The target is a bacterial protein containing the HicB-like antitoxin domain of a toxin-antitoxin system.

Target sequence: MKHYHINIFYSQEDEGYIADIPDLKYCSGFGLTEEEALQEVLKAKTAWLEAAEIEGKPIPEPRYKPVIYQIAS

Starting antibody Fv, with the heavy chain (HC) and light chain (LC) each numbered sequentially: VH: QVQLVQSGAEVKKPGASVKVSCKASGYTFTGSTIHWVRQAPGQGLEWMGYIIPGEGLTSYHQNFKDRVTMTRDTSISTAYMELSRLRSDDTAVYYCARLGYLDGSPTGLDIWGQGTTVTVSS VL: DIVMSQSPSSLSASVGDRVTITCKSSQSVYFSKYKKNYLAWYQQKPGKSPKLLIYWASTRASGVPDRFSGSGSGTDFTLTISSLQPEDFATYYCQQHKVGTTFGQGTKLEIK

Predicted structure:
């Protein structure tokens, strides 16, 4: 099983949280809470991977790594 | 030939439980989310919740979360909805439906089961 | 929950008429990341399961006649039938899926 990174952040425009999988193009979910956004992106991931297999598209490797850096030092 | 086939009609007494099955065919069961929607006689559609069959994750509407359990058996491509402590106002047709996706974005409930009539009477 | 309000609750029209049904949501159903409104329309005939007509507010589902169209954005949406046919007698539901899932109360369309 491939383990993809998930970003979750607040969207002022949508007034809620977006969860995104950077390695899977167009794989995002929305929710009013972080947990709901996570559930939505997992639904999107499942559908994305099935569509890719049906269409014969390559499954991307999980290459995204978050960068942790100190701010204002 | 994508389809969802549900179990047959049920007659129950108040206080009992009912378990409705929804068998998927013609697509990869673990690749789509299954929603459960009910419709009381003469009324509109009422969303109950969903299950993600591959992961087994569920989300229930607040009105049902203390009485509903959604499960699946991936070996037979079947989703289940169990509603406990039945009341007469639970009399309804219960539908399962698949959430469609295109380019990673949900479209709508594009495939529906035929419905299962559950009658709750004393 | 996002409340979905349909108008009218029922409607009578003649074959050939242009019919519009409106749906208003209590909150925006627009998802900015994909620039899509998570709004769908369904048709349900008596004794039958609902059928998806429109998704993303304006995209016609496969096999749906082109007399059915959807429009709107954010909170205000319209389903239009440009030339009503006898087989269009049904109840129509809008549905949002941005925040959970909520159906409108339905609009019953009767053919005169």
């Amino acid at each position: 099983m491939k383990h993809y990174h998930i970003n979750i952040f607040y969207s002022q425009e949508d007034e809620g949280y977006i969860a995104d999988i950077p390695d899977l193009k167009y794989c995002s979910g929305f929710g009013l809470t972080e947990e709901e956004a996570l559930q939505e992106v997992l639904k999107a991931k499942t559908a994305w991977l099935e569509a890719a297999e049906i269409e014969g598209k390559p499954i991307p490797e999980p290459r995204y790594k978050p960068v942790i850096y100190q701010i204002a030092s | 030939q994508v389809q969802l086939v549900q179990s047959g009609a049920e007659v129950k007494k108040p206080g009992a439980s009912v378990k409705v099955s929804c068998k998927a065919s013609g697509y990869t069961f673990t690749g789509s989310t299954i929603h459960w929607v009910r419709q009381a006689p003469g009324q509109g559609l009422e969303w109950m919740g969903y299950i993600i069959p591959g992961e087994g994750l569920t989300s229930y509407h607040q009105n049902f979360k203390d009485r509903v359990t959604m499960t699946r058996d991936t070996s037979i491509s079947t989703a289940y909805m169990e509603l406990s402590r039945l009341r007469s106002d639970d009399t309804a047709v219960y539908y399962c439906a698949r959430l469609g996706y295109l380019d990673g974005s949900p479209t709508g409930l594009d495939i529906w089961g035929q419905g299962t009539t559950v009658t709750v009477s004393s | 929950d996002i409340v979905m309000s349909q108008s009218p609750s029922s409607l009578s029209a003649s074959v050939g008429d242009r019919v519009t049904i409106t749906c208003k949501s209590s909150q925006s159903v627009y998802f900015s990341k994909y620039k899509k409104n998570y709004l769908a329309w369904y048709q349900q005939k008596p004794g039958k399961s609902p059928k998806l007509l429109i998704y993303w507010a304006s995209t016609r589902a496969s096999g749906v006649p082109d007399r059915f169209s959807g429009s709107g954005s954010g909170t205000d949406f319209t389903l239009t039938i440009s030339s009503l046919q006898p087989e269009d007698f049904a109840t129509y539901y809008c549905q949002q899926h941005k925040v959970g899932t909520t159906f409108g109360q339905g609009t019953k369309l009767e053919i005169k």

All structures and binding effects described here are computed, not measured, and the predictions may be mistaken.

What does T to Q at position 30, in the first HC binding loop, do? The mutant scores level with the starting design and is not kept. HC T30 only grazes target T46, and the longer glutamine makes no more of that contact.

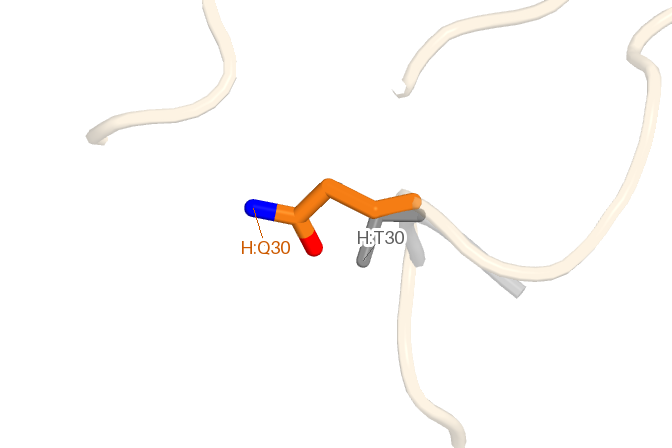
HC T to Q at position 30, old side chain in gray and new in orange; target residues, blue in these close-ups, are too distant to appear here. Here and below, any dashes link polar atoms that lie close in one sampled model; the discussion ignores those that don't recur across predictions.

How does I to Q at position 52, in the second HC loop, fare? It scores above the start and becomes the best design so far. Both side chains lie against target K43, but the surroundings adjust. HC Y50 gains a hydrogen bond to that lysine, HC L57 meets target Q39, and the backbones of HC G104 and target Y26 form a hydrogen bond. In exchange, HC E55 loses its salt bridge to target K45, and HC Y101 leaves target A44. A polar amide may be a better neighbor for lysine than isoleucine is.

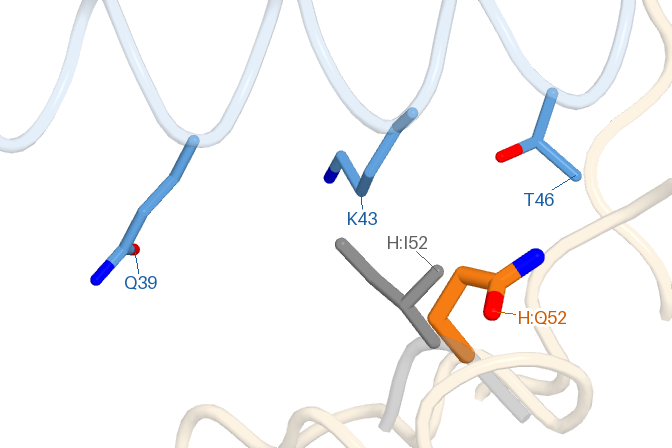
HC I to Q at position 52, with target Q39, K43 and T46.

What follows from Y to H at position 101, in the third HC loop? The result is a predicted loss, so tyrosine stays. The smaller ring still rests on target A47. However, HC Y50 switches its hydrogen bond from target K43 to E40, HC L57 leaves target Q39, and HC G104 loses its backbone bond to target Y26. The cost may lie in these indirect shifts.

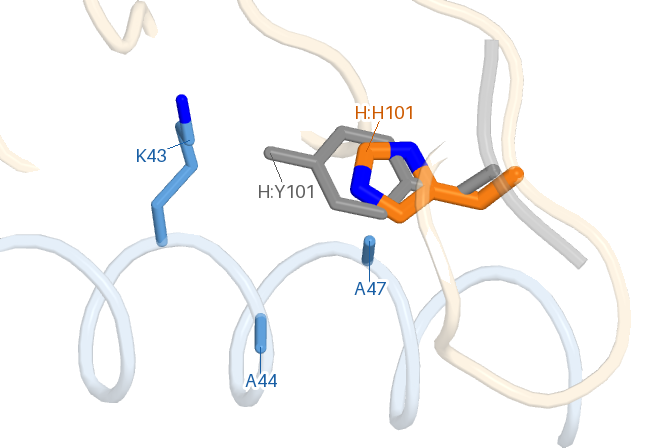
HC Y to H at position 101, with target K43, A44 and A47.

What if the first LC loop takes both F to K at position 31 and Y to N at position 34? This mutant scores far below the best design so far and is dropped. Beforehand, LC F31 covers target strand residues I18, S28 and F30, while LC Y34 lies against target Y26 and S28 and hydrogen bonds to the backbone there. The mutant cannot be placed reliably, so its contacts are unknown. Losing aromatic packing is a plausible cause, but this pair alone cannot show which mutation is responsible.

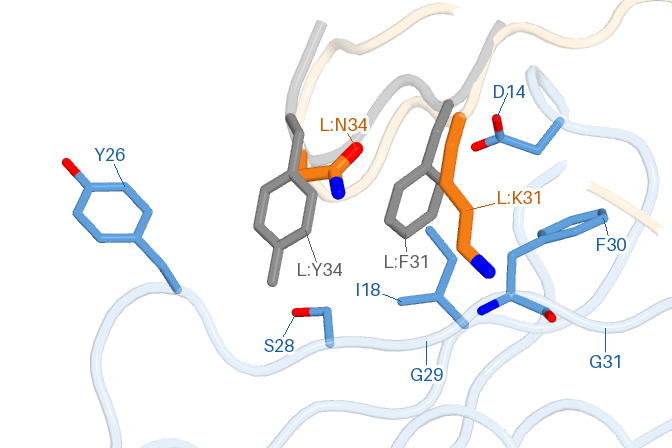
LC F to K at position 31 and Y to N at position 34, laid onto the earlier design's pose, with target residues including I18, Y26, S28 and F30.

And F to Y at position 31 of the LC, by itself? It is computed to be strongly unfavorable, and phenylalanine stays. Tyrosine adds only a hydroxyl, yet no dependable model of the complex emerges. The largely nonpolar patch at target I18, S28 and F30 may have no room or partner for a polar group.

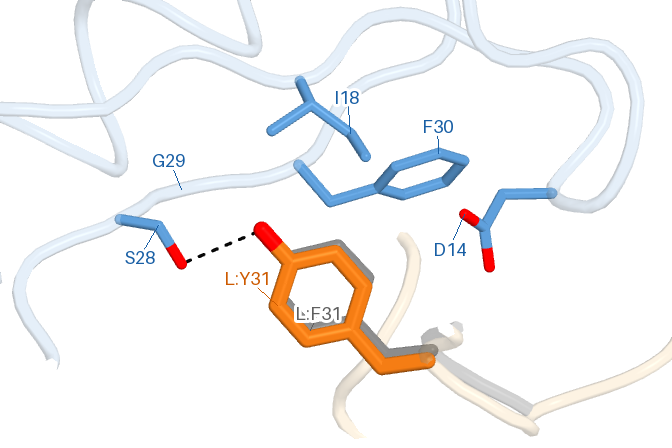
LC F to Y at position 31, with target D14, I18, S28, G29 and F30.

What comes of pairing D to S at position 103 of the HC with S to I at position 32 of the LC? The predicted loss is large, and neither is kept. HC D103 only skims target Y26, A47 and W48, whereas LC S32 touches target E13 and hydrogen bonds to target D14 through both backbone and side chain. Isoleucine cannot make the side-chain bond, which may matter, but the mutant's placement is uncertain and the two effects cannot be separated.

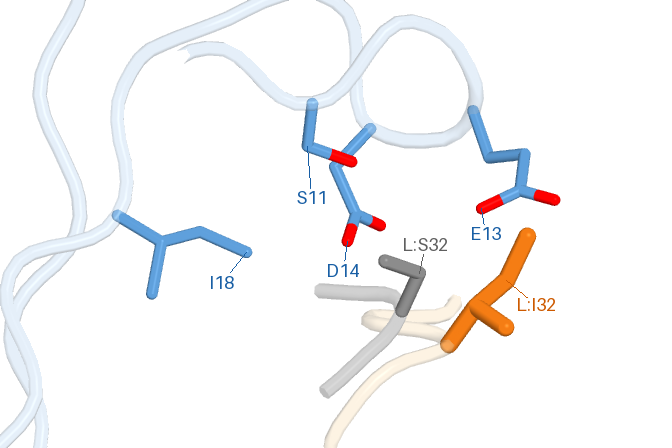
LC S to I at position 32, with target S11, E13, D14 and I18.

How does the second HC loop respond to E to Y at position 55? The mutation is expected to help and is carried forward. In the best design so far, HC E55 has no lasting target contact. Tyrosine lies across target helix residues L42 and T46 and hydrogen bonds to target K45, while HC T28 adds a backbone bond to target E50. A ring with a polar tip seems well matched to this mixed surface.

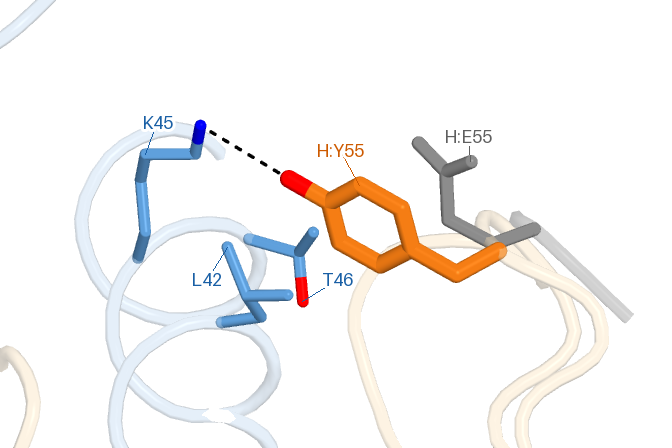
HC E to Y at position 55, with target L42, K45 and T46.

What happens with G to S at position 104, in the third HC loop? The mutant scores far below the best design so far, so glycine remains. Serine reaches target W48, but the backbone bond to target Y26 disappears, as does the bond from HC Y50 to target K43. Extra packing by HC Q52 and Y55 does not compensate. The loop may need glycine's small size or flexibility here.

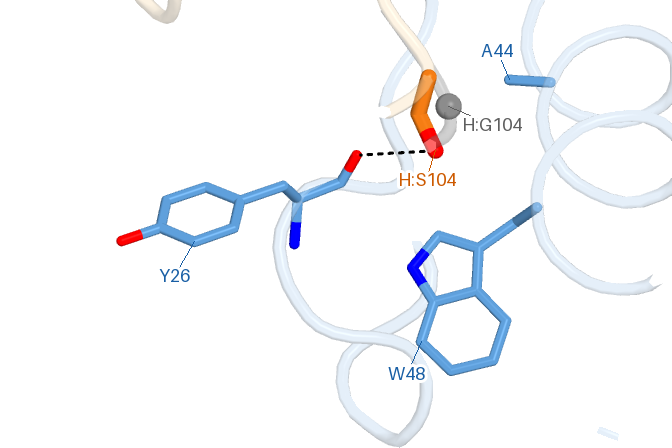
HC G to S at position 104, with target Y26, A44 and W48.

What about L to E at position 99, in the same HC loop? This is a predicted gain, and it joins the design. Leucine has no stable partner on the target, while glutamate forms a salt bridge with target K43, the likely source of the benefit. HC Y50 trades its bond to that lysine for one to target E40 and touches target Q39, and HC Q52 meets target T46. The gain comes despite losing the bond from HC G104 to target Y26 and the contact of LC F31 with target S28.

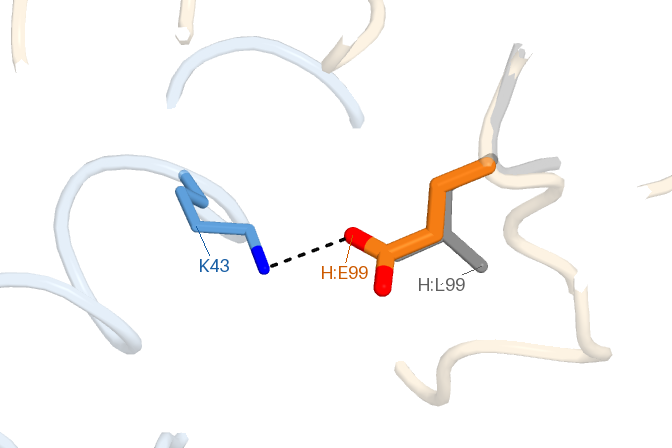
HC L to E at position 99, with target K43.

How does T to K at position 28, in the first HC loop, compare? It is computed to be neutral and is not adopted. Lysine keeps the packing and backbone bond with target E50, but exchanges threonine's side-chain hydrogen bond for a salt bridge to target E53. The trade appears roughly even.

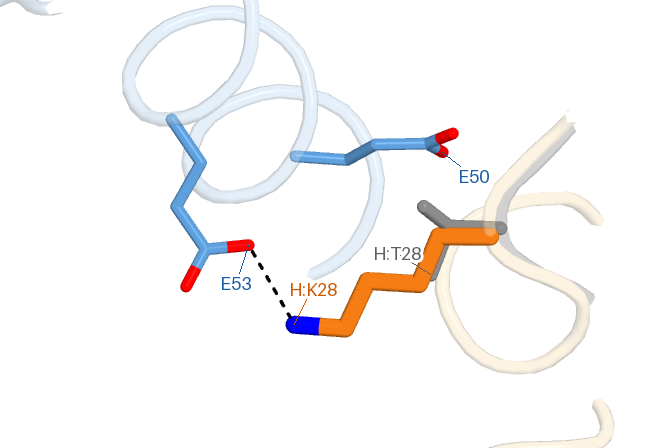
HC T to K at position 28, with target E50 and E53.

What is the effect of S to N at position 32 of the HC? Little change is predicted, and serine stays. Its faint contact with target E50 is absent with asparagine. HC T28 also loses its backbone bond to that glutamate, perhaps offset by new packing of LC K33 against target D20 and LC V99 against target F30.

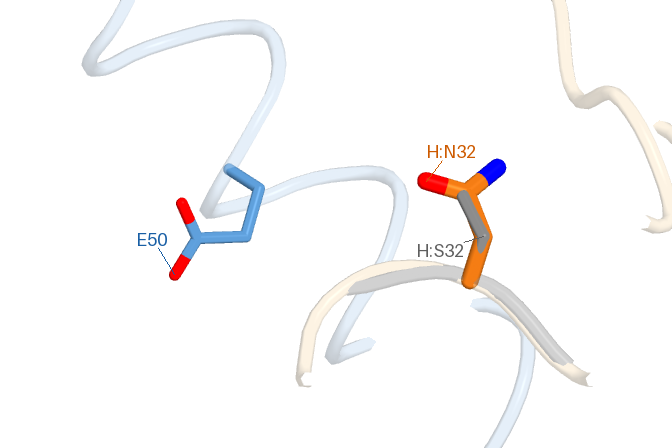
HC S to N at position 32, with target E50.

On the LC, what does S to D at position 32 do? The mutant scores about even with the best design so far and is set aside. Aspartate retains the backbone bond to target D14, but loses the side-chain bond and puts negative charge beside target E13. New hydrogen bonds from LC K33 and K98 to target D14 may balance those costs.

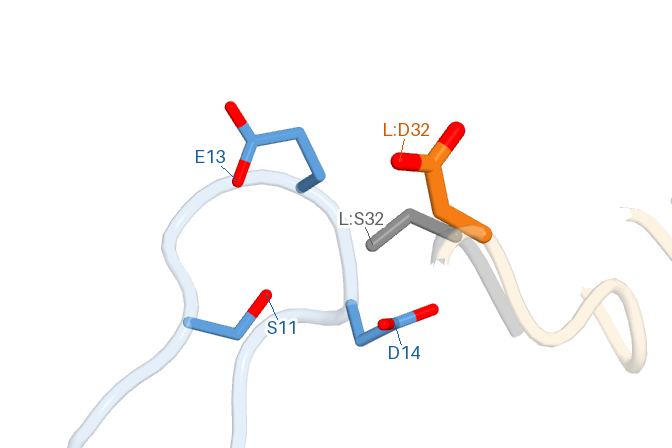
LC S to D at position 32, with target S11, E13 and D14.

How does T to Y at position 28 of the HC turn out? It is expected neither to help nor to hurt, so threonine remains. The ring leans on target E50 and I54 but gives up threonine's hydrogen bonds to target E50. Broader packing seems only to replace what is lost.

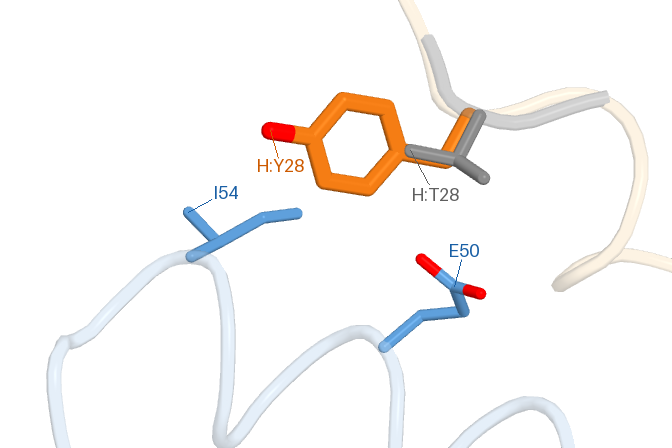
HC T to Y at position 28, with target E50 and I54.

What if the HC takes Y to H at position 27 together with S to T at position 105? The pair is computed to be favorable, and both are carried forward. HC H27 brushes target E50 just as tyrosine does, and HC T105 makes a glancing contact with target Y26 that serine lacks. The clearer changes are indirect: HC D103 settles against target Y26, HC G104 regains its backbone bond there, and LC F31 shifts from target D14 back to S28. The third HC loop may be better seated, though neither mutation can be credited alone.

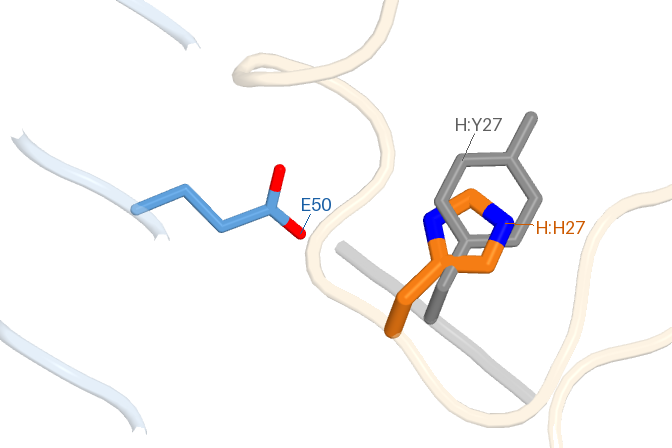
HC Y to H at position 27, with target E50.

With HC H27 now next door, what does T to Y at position 28 of the HC do? It scores on a par with the best design so far and is left out. Tyrosine again contacts target E50 and I54. Threonine's backbone bond to target E50 goes, but HC G31 supplies one, which may even things out.

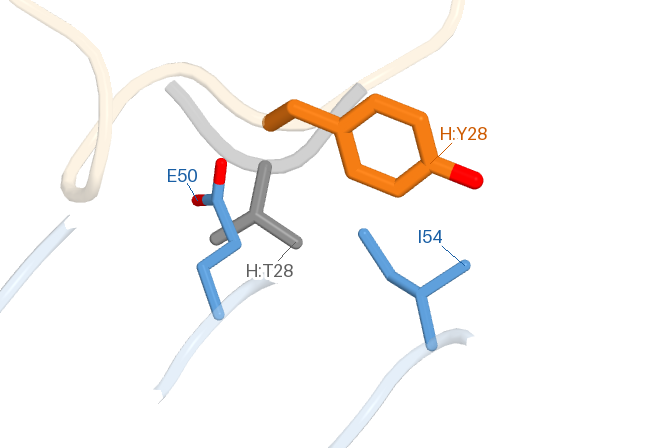
HC T to Y at position 28, shown with target E50 and I54.

Where does Y to Q at position 101 of the HC lead? It is expected to hurt, and tyrosine is retained. The ring spans target A44 and A47, whereas glutamine reaches only the latter. The backbone bond from HC G104 to target Y26 is also lost, as with histidine at HC position 101. This suggests that tyrosine helps hold the loop in place.

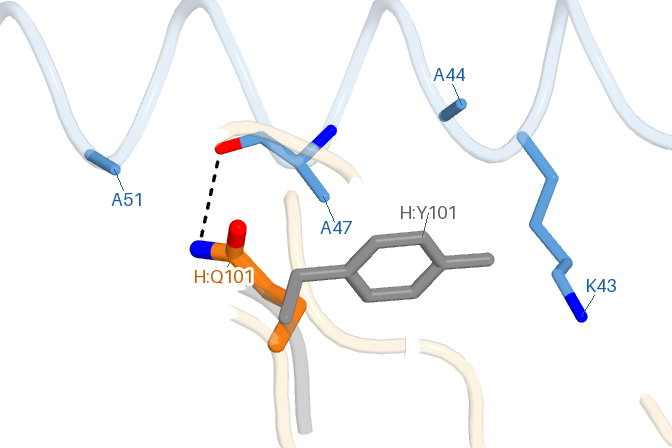
HC Y to Q at position 101, with target K43, A44, A47 and A51.

What does Y to N at position 34 of the LC do alone? No clear gain or loss is predicted, and it is not kept. Tyrosine's packing and its hydrogen bonds to target C27 and S28 give way to faint contacts with target Y26 and S28. HC D103 and G104 also release target Y26, while LC F31 adds contacts with target D14 and G29. The contacts do not readily explain such tolerance. The result points toward lysine at LC position 31 as the trouble in the earlier double mutant, although the HC has since changed.

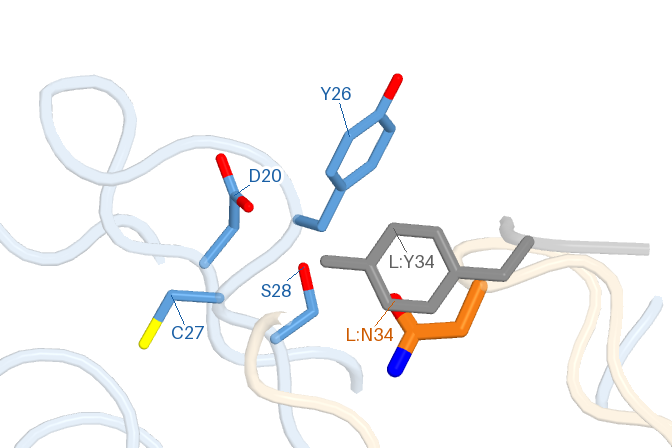
LC Y to N at position 34, with target D20, Y26, C27 and S28.

How does S to Y at position 59, in the second HC loop, fare? The mutant scores much the same as the best design so far, so serine stays. A marginal contact with target Q39 is replaced by packing and a hydrogen bond with target E36. Why these bring no predicted benefit is unclear from the contacts.

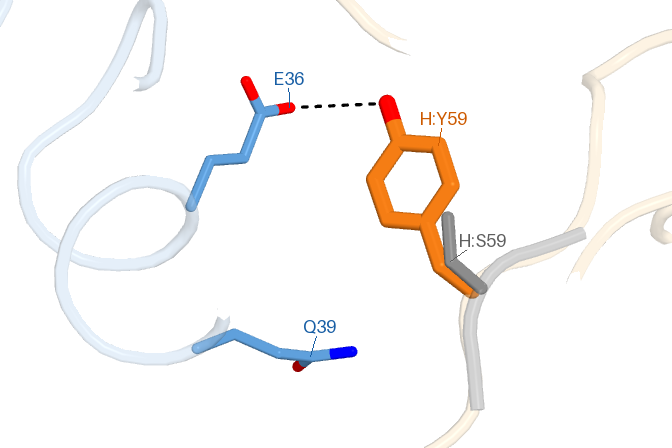
HC S to Y at position 59, with target E36 and Q39.

The best design overall scores far above the start and has a confidently predicted interface. Its mutations are all in the HC: Y to H at position 27, I to Q at position 52, E to Y at position 55, L to E at position 99 and S to T at position 105.

Its sequence: VH: QVQLVQSGAEVKKPGASVKVSCKASGHTFTGSTIHWVRQAPGQGLEWMGYIQPGYGLTSYHQNFKDRVTMTRDTSISTAYMELSRLRSDDTAVYYCAREGYLDGTPTGLDIWGQGTTVTVSS VL: DIVMSQSPSSLSASVGDRVTITCKSSQSVYFSKYKKNYLAWYQQKPGKSPKLLIYWASTRASGVPDRFSGSGSGTDFTLTISSLQPEDFATYYCQQHKVGTTFGQGTKLEIK

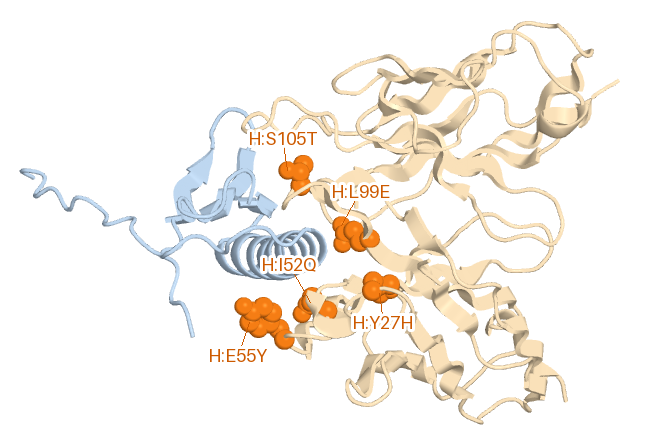
The whole final complex, with the target in pale blue, the binder in pale orange and side chains that differ from the start as orange spheres.

Along the target's helix, the predictions favor polar and acidic partners for target K43, supplied by HC Q52 and E99. They also favor tyrosines on the neighboring surface: HC Y55 at target L42, K45 and T46, and HC Y101 over target A44 and A47. Near target Y26 they prefer glycine at HC position 104, while HC H27 and T105 are supported only as a pair. On the target's strands they favor the nonpolar ring of LC F31. Around it, LC K33 and K98 are modelled as pairing with target D20 and D14 respectively, and the small, polar LC S32 also bonds to target D14.

The predictions argue against a polar or charged group at LC position 31, serine at HC position 104, histidine or glutamine at HC position 101, and the combination of HC S103 with LC I32. The substitutions tried at HC positions 28, 30, 32 and 59, along with LC D32 or N34 alone, appear tolerated but bring no expected gain, even where they add contacts.